The target is a STAS-like domain-containing protein from Neisseriales, possibly a single domain of it. The binder is a nanobody of 121 residues.

Target sequence: MKMISIAKDFTDTPAGRFGDYSGSKFRDSLLIPALQDNDTVTVDLSDVIGFGSSFLEEAFGGLIRGGFTEDELKKSLKITGGLSVYTSRIWQYISDAERRRRA

Starting nanobody: QVQLQESGGGLVQAGGSLRLSCAASGRTLSTYTMGWFRQAPGTEREFVAAIRWETLVAYYADSVKGRFTISIDKAKNTVYLQMNSLKPEDTAVYYCAANEGHKFRRGMKYWGQGTQVTVSS

The two are predicted to dock like this:
Amino acid sequence: MKMISIAKDFTDTPAGRFGDYSGSKFRDSLLIPALQDNDTVTVDLSDVIGFGSSFLEEAFGGLIRGGFTEDELKKSLKITGGLSVYTSRIWQYISDAERRRRA
Amino acid sequence: QVQLQESGGGLVQAGGSLRLSCAASGRTLSTYTMGWFRQAPGTEREFVAAIRWETLVAYYADSVKGRFTISIDKAKNTVYLQMNSLKPEDTAVYYCAANEGHKFRRGMKYWGQGTQVTVSS
């Protein structure tokens, strides 16, 4: 099992889709490599002031574009900490991206 | 139970090209990640390339990006590794590997027997 703290391992002020502290950077530098190495990965949202939709959609919806499927992620990706609304948005973005992949 | 059989290895001069094939059999592969790994004498086996069967999304080690291409012919249940601009450092036994799911950098479950690639200078 692998734990990633966004605040500690990346930044406490994540923003946007592209750039140094962005959803694509988090996804490509931390999240995808962790999923490729581990059966489960837990992402802890604690200690981040807030998450924008662009960050969350690119980081997590972008997993589908990066070769994962929703069924696999339901088994291997866990979200903890932070506000529950962010967890709900993350899974909605994953579901939306899966629908677009299948379309 | 997945069975993998590599072919296409051989001797080639630096700058040349080879295509490796990996025939897969035994079960449906739709949820699998297929990959190529290599091992030179005295070194650990290293990741080369992987591809998700269903989505065809590919991943590459930094040392081979731009030179190697992994692909799947789903109709033939076959994975290919097209190796261009070969270097002596690419000399190794190349293994096809498979695992169900997205984990592939460690703990691939199924392996072929390997095929030797030798790149002469």

The site combines the target's helical residues Ile32, Leu35, Gln36, Asp37, Arg65, Gly66, Glu72 and Arg101 with its loop residues Asn38, Asp39, Gly67, Phe68 and Thr69. Numbering is sequential along each chain, with no antibody scheme. Every structure and outcome here is a model's prediction, not a measurement. Each replacement is made on the running best and compared with it.

## Trial 1: H102L

The binder's CDR3 residue His102 rests against target Leu35, Phe68, Glu72 and Ser76, hydrogen bonding to Ser76 and the Leu35 backbone. Is H102L predicted to be better, worse or a tie?

Prediction: Worse. No reliable binding pose emerges. Leucine cannot form those side-chain bonds, and its branched shape may fit too poorly to compensate.

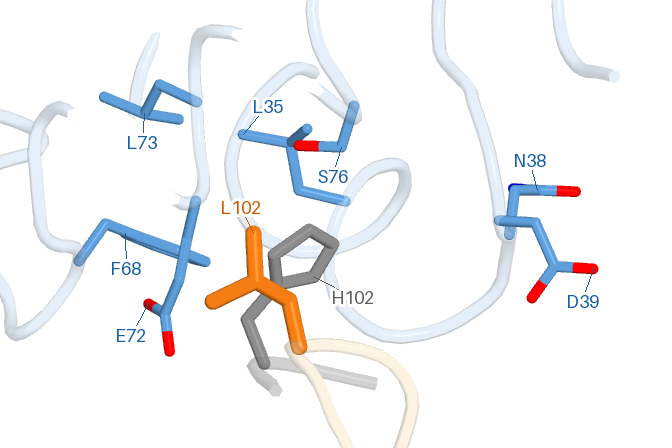
H102L beside target Leu35, Phe68, Glu72 and Ser76, with the old side chain gray, the new one orange and target residues blue. The close-ups each come from a single predicted structure, whose polar contacts are dashed; some don't hold up in repeat predictions, and the text doesn't count them.

## Trial 2: F104H

Binder Phe104, in CDR3, lies against target Gln36, and their backbones share a hydrogen bond. Is F104H an upgrade or a downgrade?

Prediction: A large downgrade. The model cannot place the variant with confidence. A smaller, more polar ring may cover Gln36 less well.

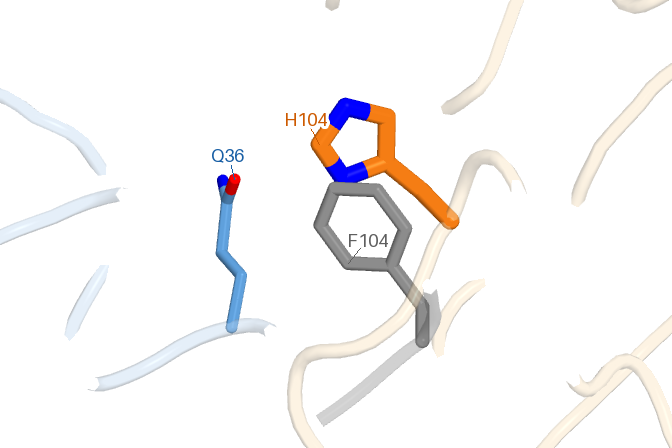
F104H beside target Gln36.

## Trial 3: K103F

Binder Lys103, in CDR3, touches target Asp37 and Asn38 and forms a salt bridge with Asp39. Is K103F positive, negative or null for predicted affinity?

Prediction: Strongly negative, most likely. The pose becomes uncertain. Phenylalanine removes the positive charge, and a greasy ring probably suits this acidic patch poorly.

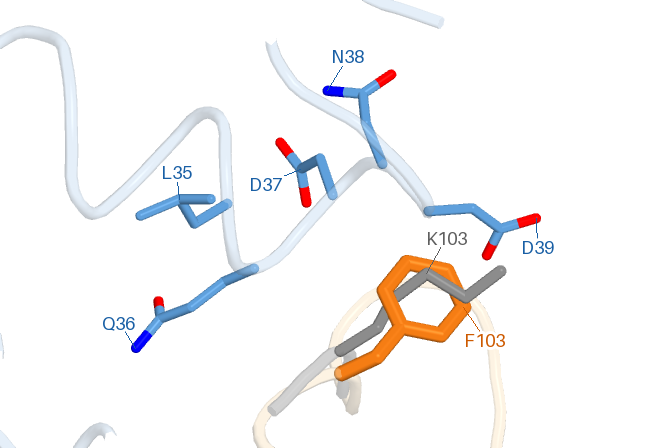
K103F beside target Asp37, Asn38 and Asp39.

## Trial 4: F104Q

What happens to binding when F104Q replaces the binder ring that leans on target Gln36?

Prediction: Binding probably deteriorates sharply. No dependable pose is found. Glutamine offers hydrogen bonding groups, but these apparently cannot stand in for a broad, flat face.

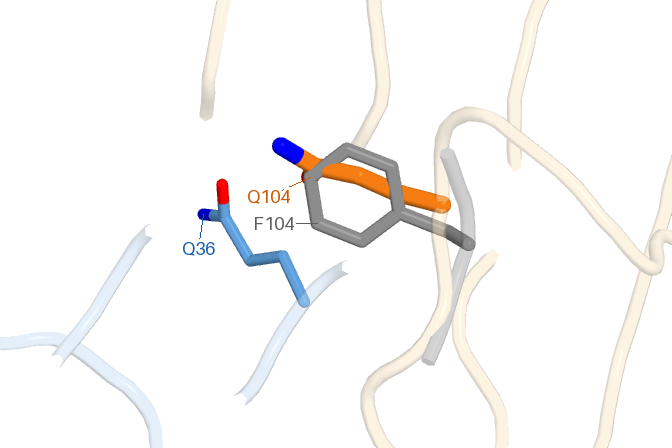
F104Q beside target Gln36.

## Trial 5: F104M

F104M puts a flexible hydrophobic chain in place of the same binder ring at target Gln36. Might it make a weaker binder?

Prediction: Yes, weaker in the model, and the pose is unresolved. The drop is milder than with histidine or glutamine, suggesting that hydrophobicity helps but that shape matters too.

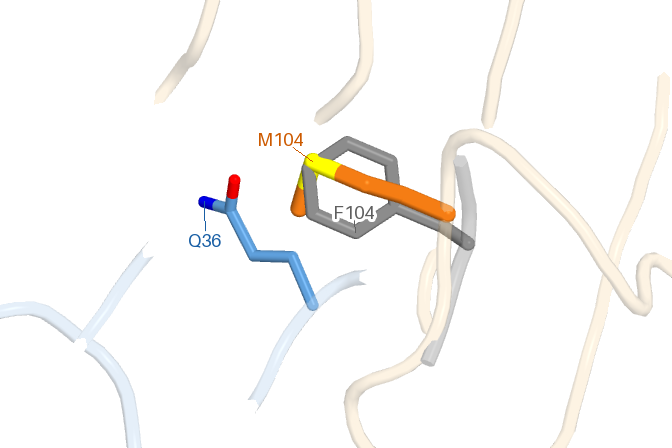
F104M beside target Gln36.

## Trial 6: K103R

K103R keeps the charge of binder Lys103, which contacts target Asp37 and Asn38 and pairs with Asp39. Better, worse or a tie?

Prediction: Better, and it becomes the running best. Arg103 retains the salt bridge and packs along the target from Gln36 to Asp39, while binder Arg106 gains a hydrogen bond to Asn38. Arginine's broader charged tip probably covers this acidic stretch more fully.

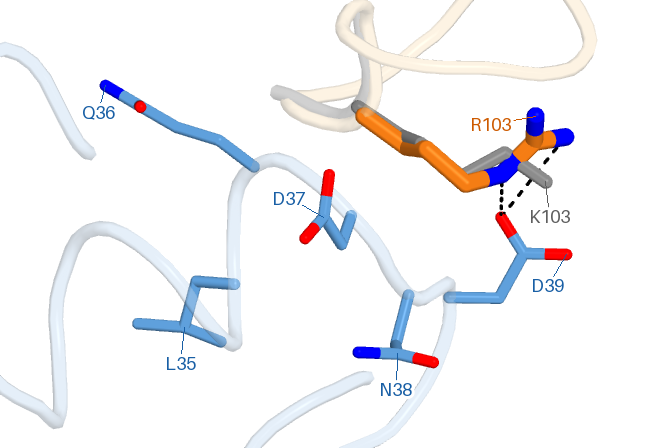
K103R beside target Gln36, Asp37, Asn38 and Asp39.

## Trial 7: F104G

F104G removes the binder side chain lying on target Gln36, leaving the backbone groups that bond to it. Upgrade or downgrade?

Prediction: A steep downgrade, with no trustworthy pose. Glycine provides no side-chain packing and may loosen the loop, so backbone groups alone seem insufficient.

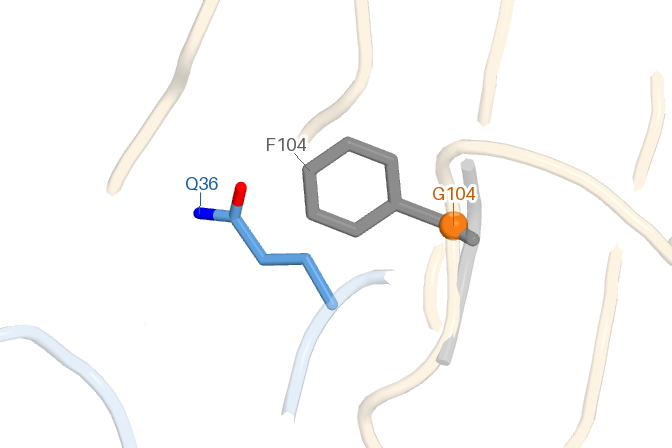
F104G beside target Gln36.

## Trial 8: T55Y

Binder Thr55, in CDR2, sits against target Gly67 and Arg101 in the running best. How does T55Y rate for predicted affinity?

Prediction: Positive, most likely, and it is carried forward alongside K103R. Tyr55 packs on Arg101, though no longer on Gly67. Binder Glu54 loses its salt bridge to Arg101, and binder Arg106 its hydrogen bonds to Asn38 and the Asp37 backbone. Extra nonpolar surface against the arginine may help, but the contacts do not readily explain the gain.

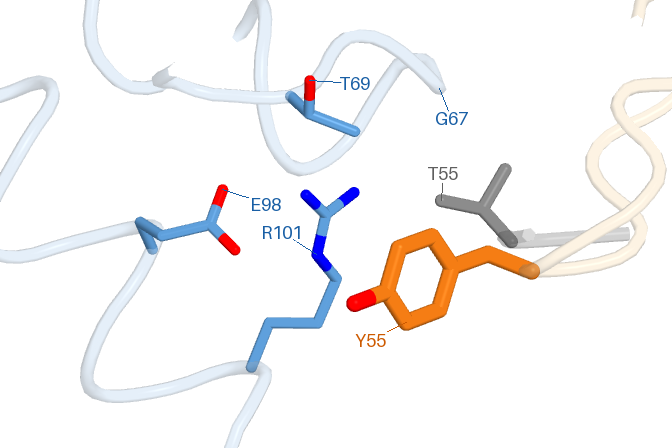
T55Y beside target Gly67, Thr69, Glu98 and Arg101.

## Trial 9: H102L

Binder His102 now packs against target Leu35, Phe68 and Glu72, still bonding to Ser76 and the Leu35 backbone. What happens when the K103R/T55Y design carries H102L?

Prediction: Binding probably deteriorates greatly. Leu102 keeps only the contact with Phe68. It seems to give up histidine's polar bonds without finding useful packing in return.

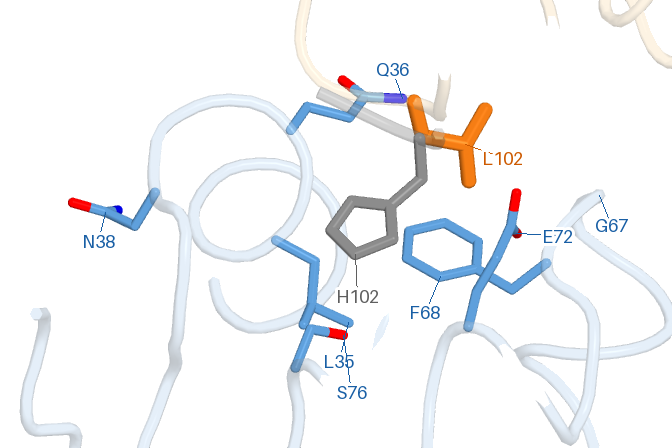
H102L beside target Leu35, Phe68, Glu72 and Ser76.

## Trial 10: F104H

Binder Phe104 still has its packing and backbone bond with target Gln36. Might F104H weaken the present running best?

Prediction: Yes, much weaker binding is expected. His104 packs on Gln36 and hydrogen bonds to it, and binder His102 gains a backbone bond there. However, His102 releases target Ser76, binder Arg103 leaves Asp37, and binder Arg105 loses its backbone pairing with Gln36. The new bonds seem to come at the cost of the whole loop's fit.

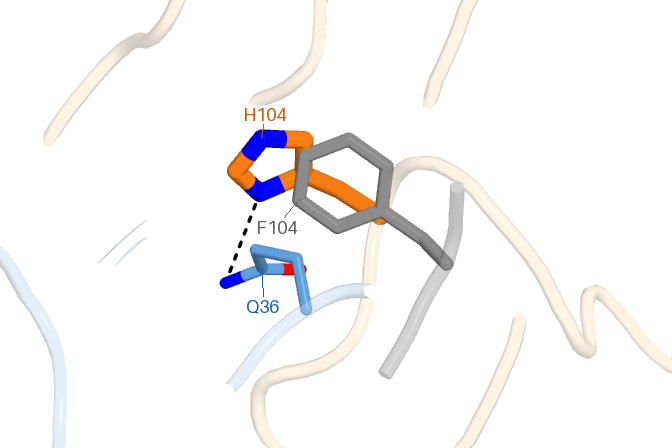
F104H beside target Gln36.

## Trial 11: R105S

Binder Arg105, in CDR3, bonds to target Gln36 through both backbone and side chain and packs on Gln36 and Asp37. Is R105S better, worse or a tie?

Prediction: Far worse. Ser105 touches and hydrogen bonds to Asp37, but its hold on Gln36 is gone, as is that of binder Arg103. Serine probably lacks the reach and charge to secure this part of the helix.

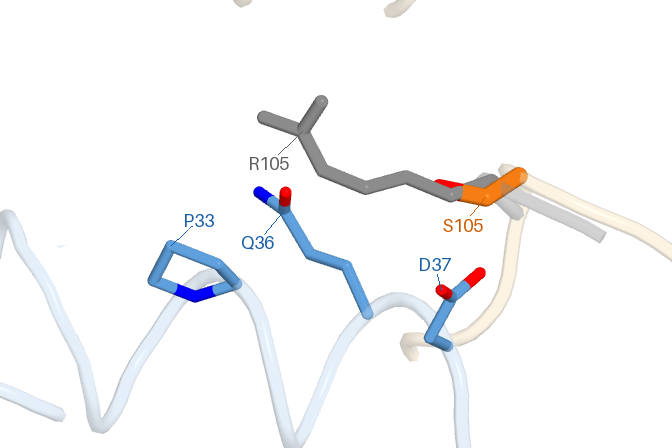
R105S beside target Pro33, Gln36 and Asp37.

## Trial 12: G101F

Binder Gly101, in CDR3, only grazes target Glu72. Is G101F an upgrade or a downgrade?

Prediction: A major downgrade, and the model settles on no convincing pose. There may be no room for a ring, or the loop may need a bend that glycine permits.

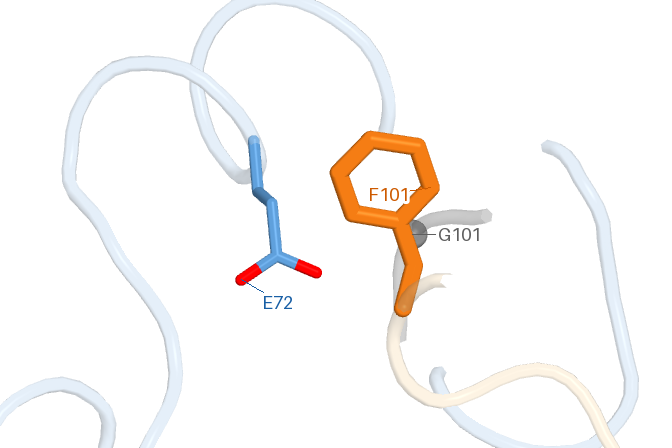
G101F beside target Glu72.

## Trial 13: T31I

Binder Thr31, in CDR1, has only faint contact with target Glu72. Is T31I positive, negative or null for predicted affinity?

Prediction: Negative, most likely. Ile31 is just as marginal to the interface, so the contacts leave the decline unexplained.

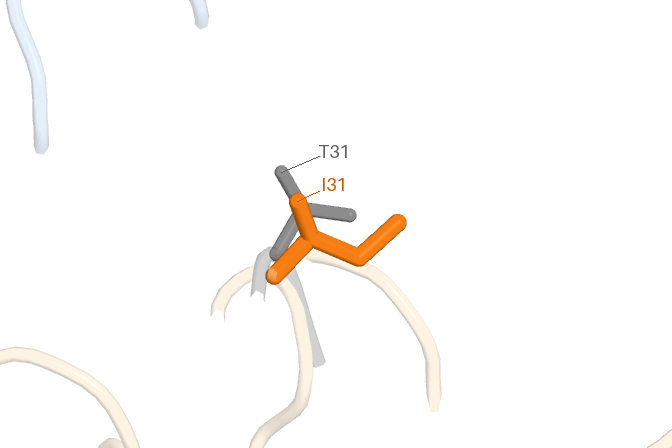
T31I, with no target residue close enough to be drawn.

## Trial 14: Y59M

Binder Tyr59, in CDR2, hydrogen bonds to the backbone of target Gly66. What happens to binding with Y59M?

Prediction: Binding probably falls a long way, and the pose is in doubt. Methionine lacks both the hydroxyl and the rigid ring that positions it, which likely removes an anchor.

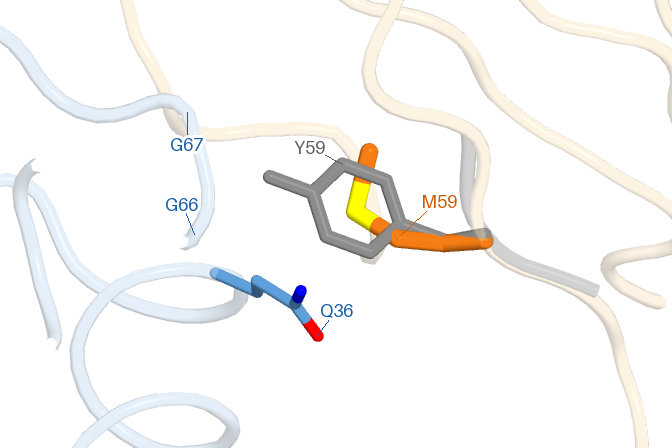
Y59M beside target Gln36, Gly66 and Gly67.

## Trial 15: Y55V

Binder Tyr55 leans on target Arg101. Might Y55V make a weaker binder?

Prediction: Not weaker, just about equivalent in the model, and Tyr55 stays. Val55 packs on Gly67 and Arg101. Binder Arg106 regains its bonds to Asp37 and Asn38, and binder His102 touches Asp39, while binder Arg52 loses its packing on Gly67. Nonpolar surface seems sufficient at position 55, with no need for a ring.

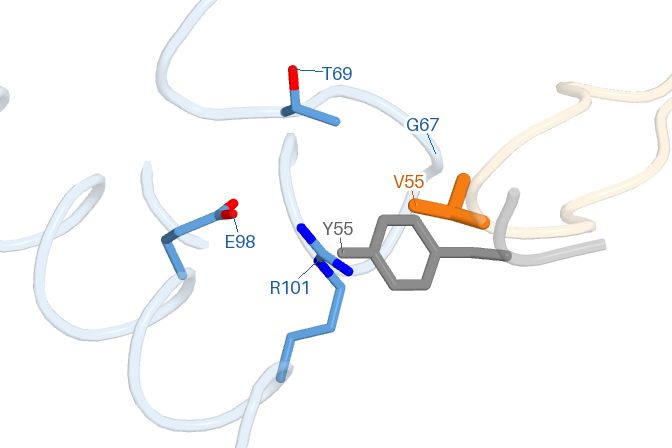
Y55V beside target Gly67, Thr69, Glu98 and Arg101.

## Trial 16: Y55D

Y55D puts a negative charge where binder Tyr55 meets target Arg101. Better, worse or a tie?

Prediction: Far worse, with no credible pose. Although aspartate could in principle pair with arginine, it offers little packing surface and may be repelled by target Glu98 or binder Glu54.

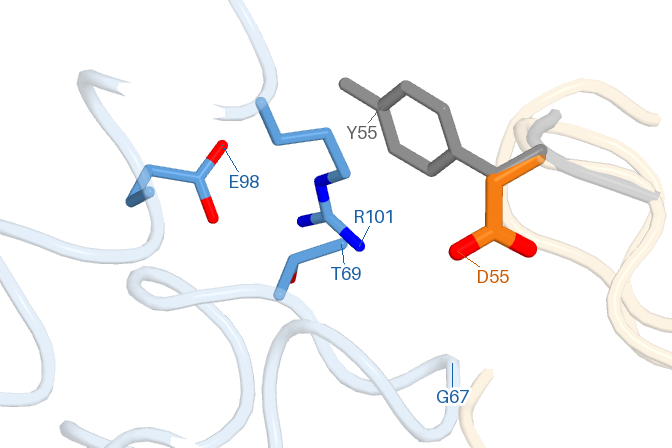
Y55D laid onto the earlier design's pose, beside target Gly67, Thr69, Glu98 and Arg101.

## Trial 17: H102M

H102M replaces the binder histidine that packs on target Leu35, Phe68 and Glu72 and bonds to Ser76 and the Leu35 backbone. Upgrade or downgrade?

Prediction: A large upgrade, and it becomes the running best. Met102 packs on Gly67 and Phe68. Binder Tyr55 gains contact with Gly67 and a hydrogen bond to Arg101, and binder Tyr59 reaches Ile32. Some packing is lost: binder Arg52 on Gly67, Arg103 on Gln36 and Arg105 on Asp37. Histidine's bonds thus appear dispensable, and an unbranched, flexible chain may settle where leucine cannot.

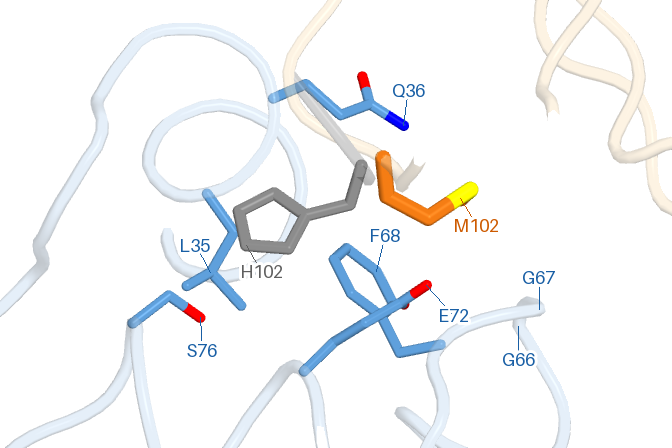
H102M beside target Leu35, Gly67, Phe68, Glu72 and Ser76.

## The resulting design

The overall best carries T55Y/H102M/K103R. It is predicted to be far better than the starting nanobody, with a confidently modelled interface.

Final nanobody: QVQLQESGGGLVQAGGSLRLSCAASGRTLSTYTMGWFRQAPGTEREFVAAIRWEYLVAYYADSVKGRFTISIDKAKNTVYLQMNSLKPEDTAVYYCAANEGMRFRRGMKYWGQGTQVTVSS

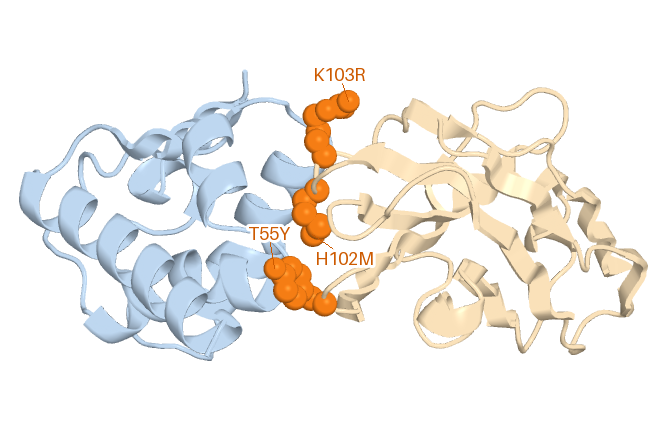
The whole final complex, with the target pale blue, the binder pale orange and the side chains that differ from the start as orange spheres.

## What does this target want from a binder?

The predictions favor a CDR3 that follows the target from Gln36 to Asp39. That means arginine at binder position 103 to pair with Asp39, phenylalanine at 104 against Gln36, and arginine at 105 to hold Gln36 through backbone and side chain. At 102 they favor methionine against Gly67 and Phe68.

In CDR2, they favor Tyr59 bonding to the target's Gly66 backbone, and an uncharged packing residue at 55 against Arg101, where tyrosine and valine perform alike. Binder Arg52 pairs with Glu72, Val57 covers Gly66 and Gly67, and Arg106 bonds to the Asp37 backbone, though none of these is tested by replacement.

The predictions disfavor losing the positive side chains at 103 or 105, any tested substitute for Phe104, leucine at 102, aspartate at 55 and methionine at 59. Even at the edge of the interface, they prefer Gly101 and Thr31 to the larger hydrophobic residues tried.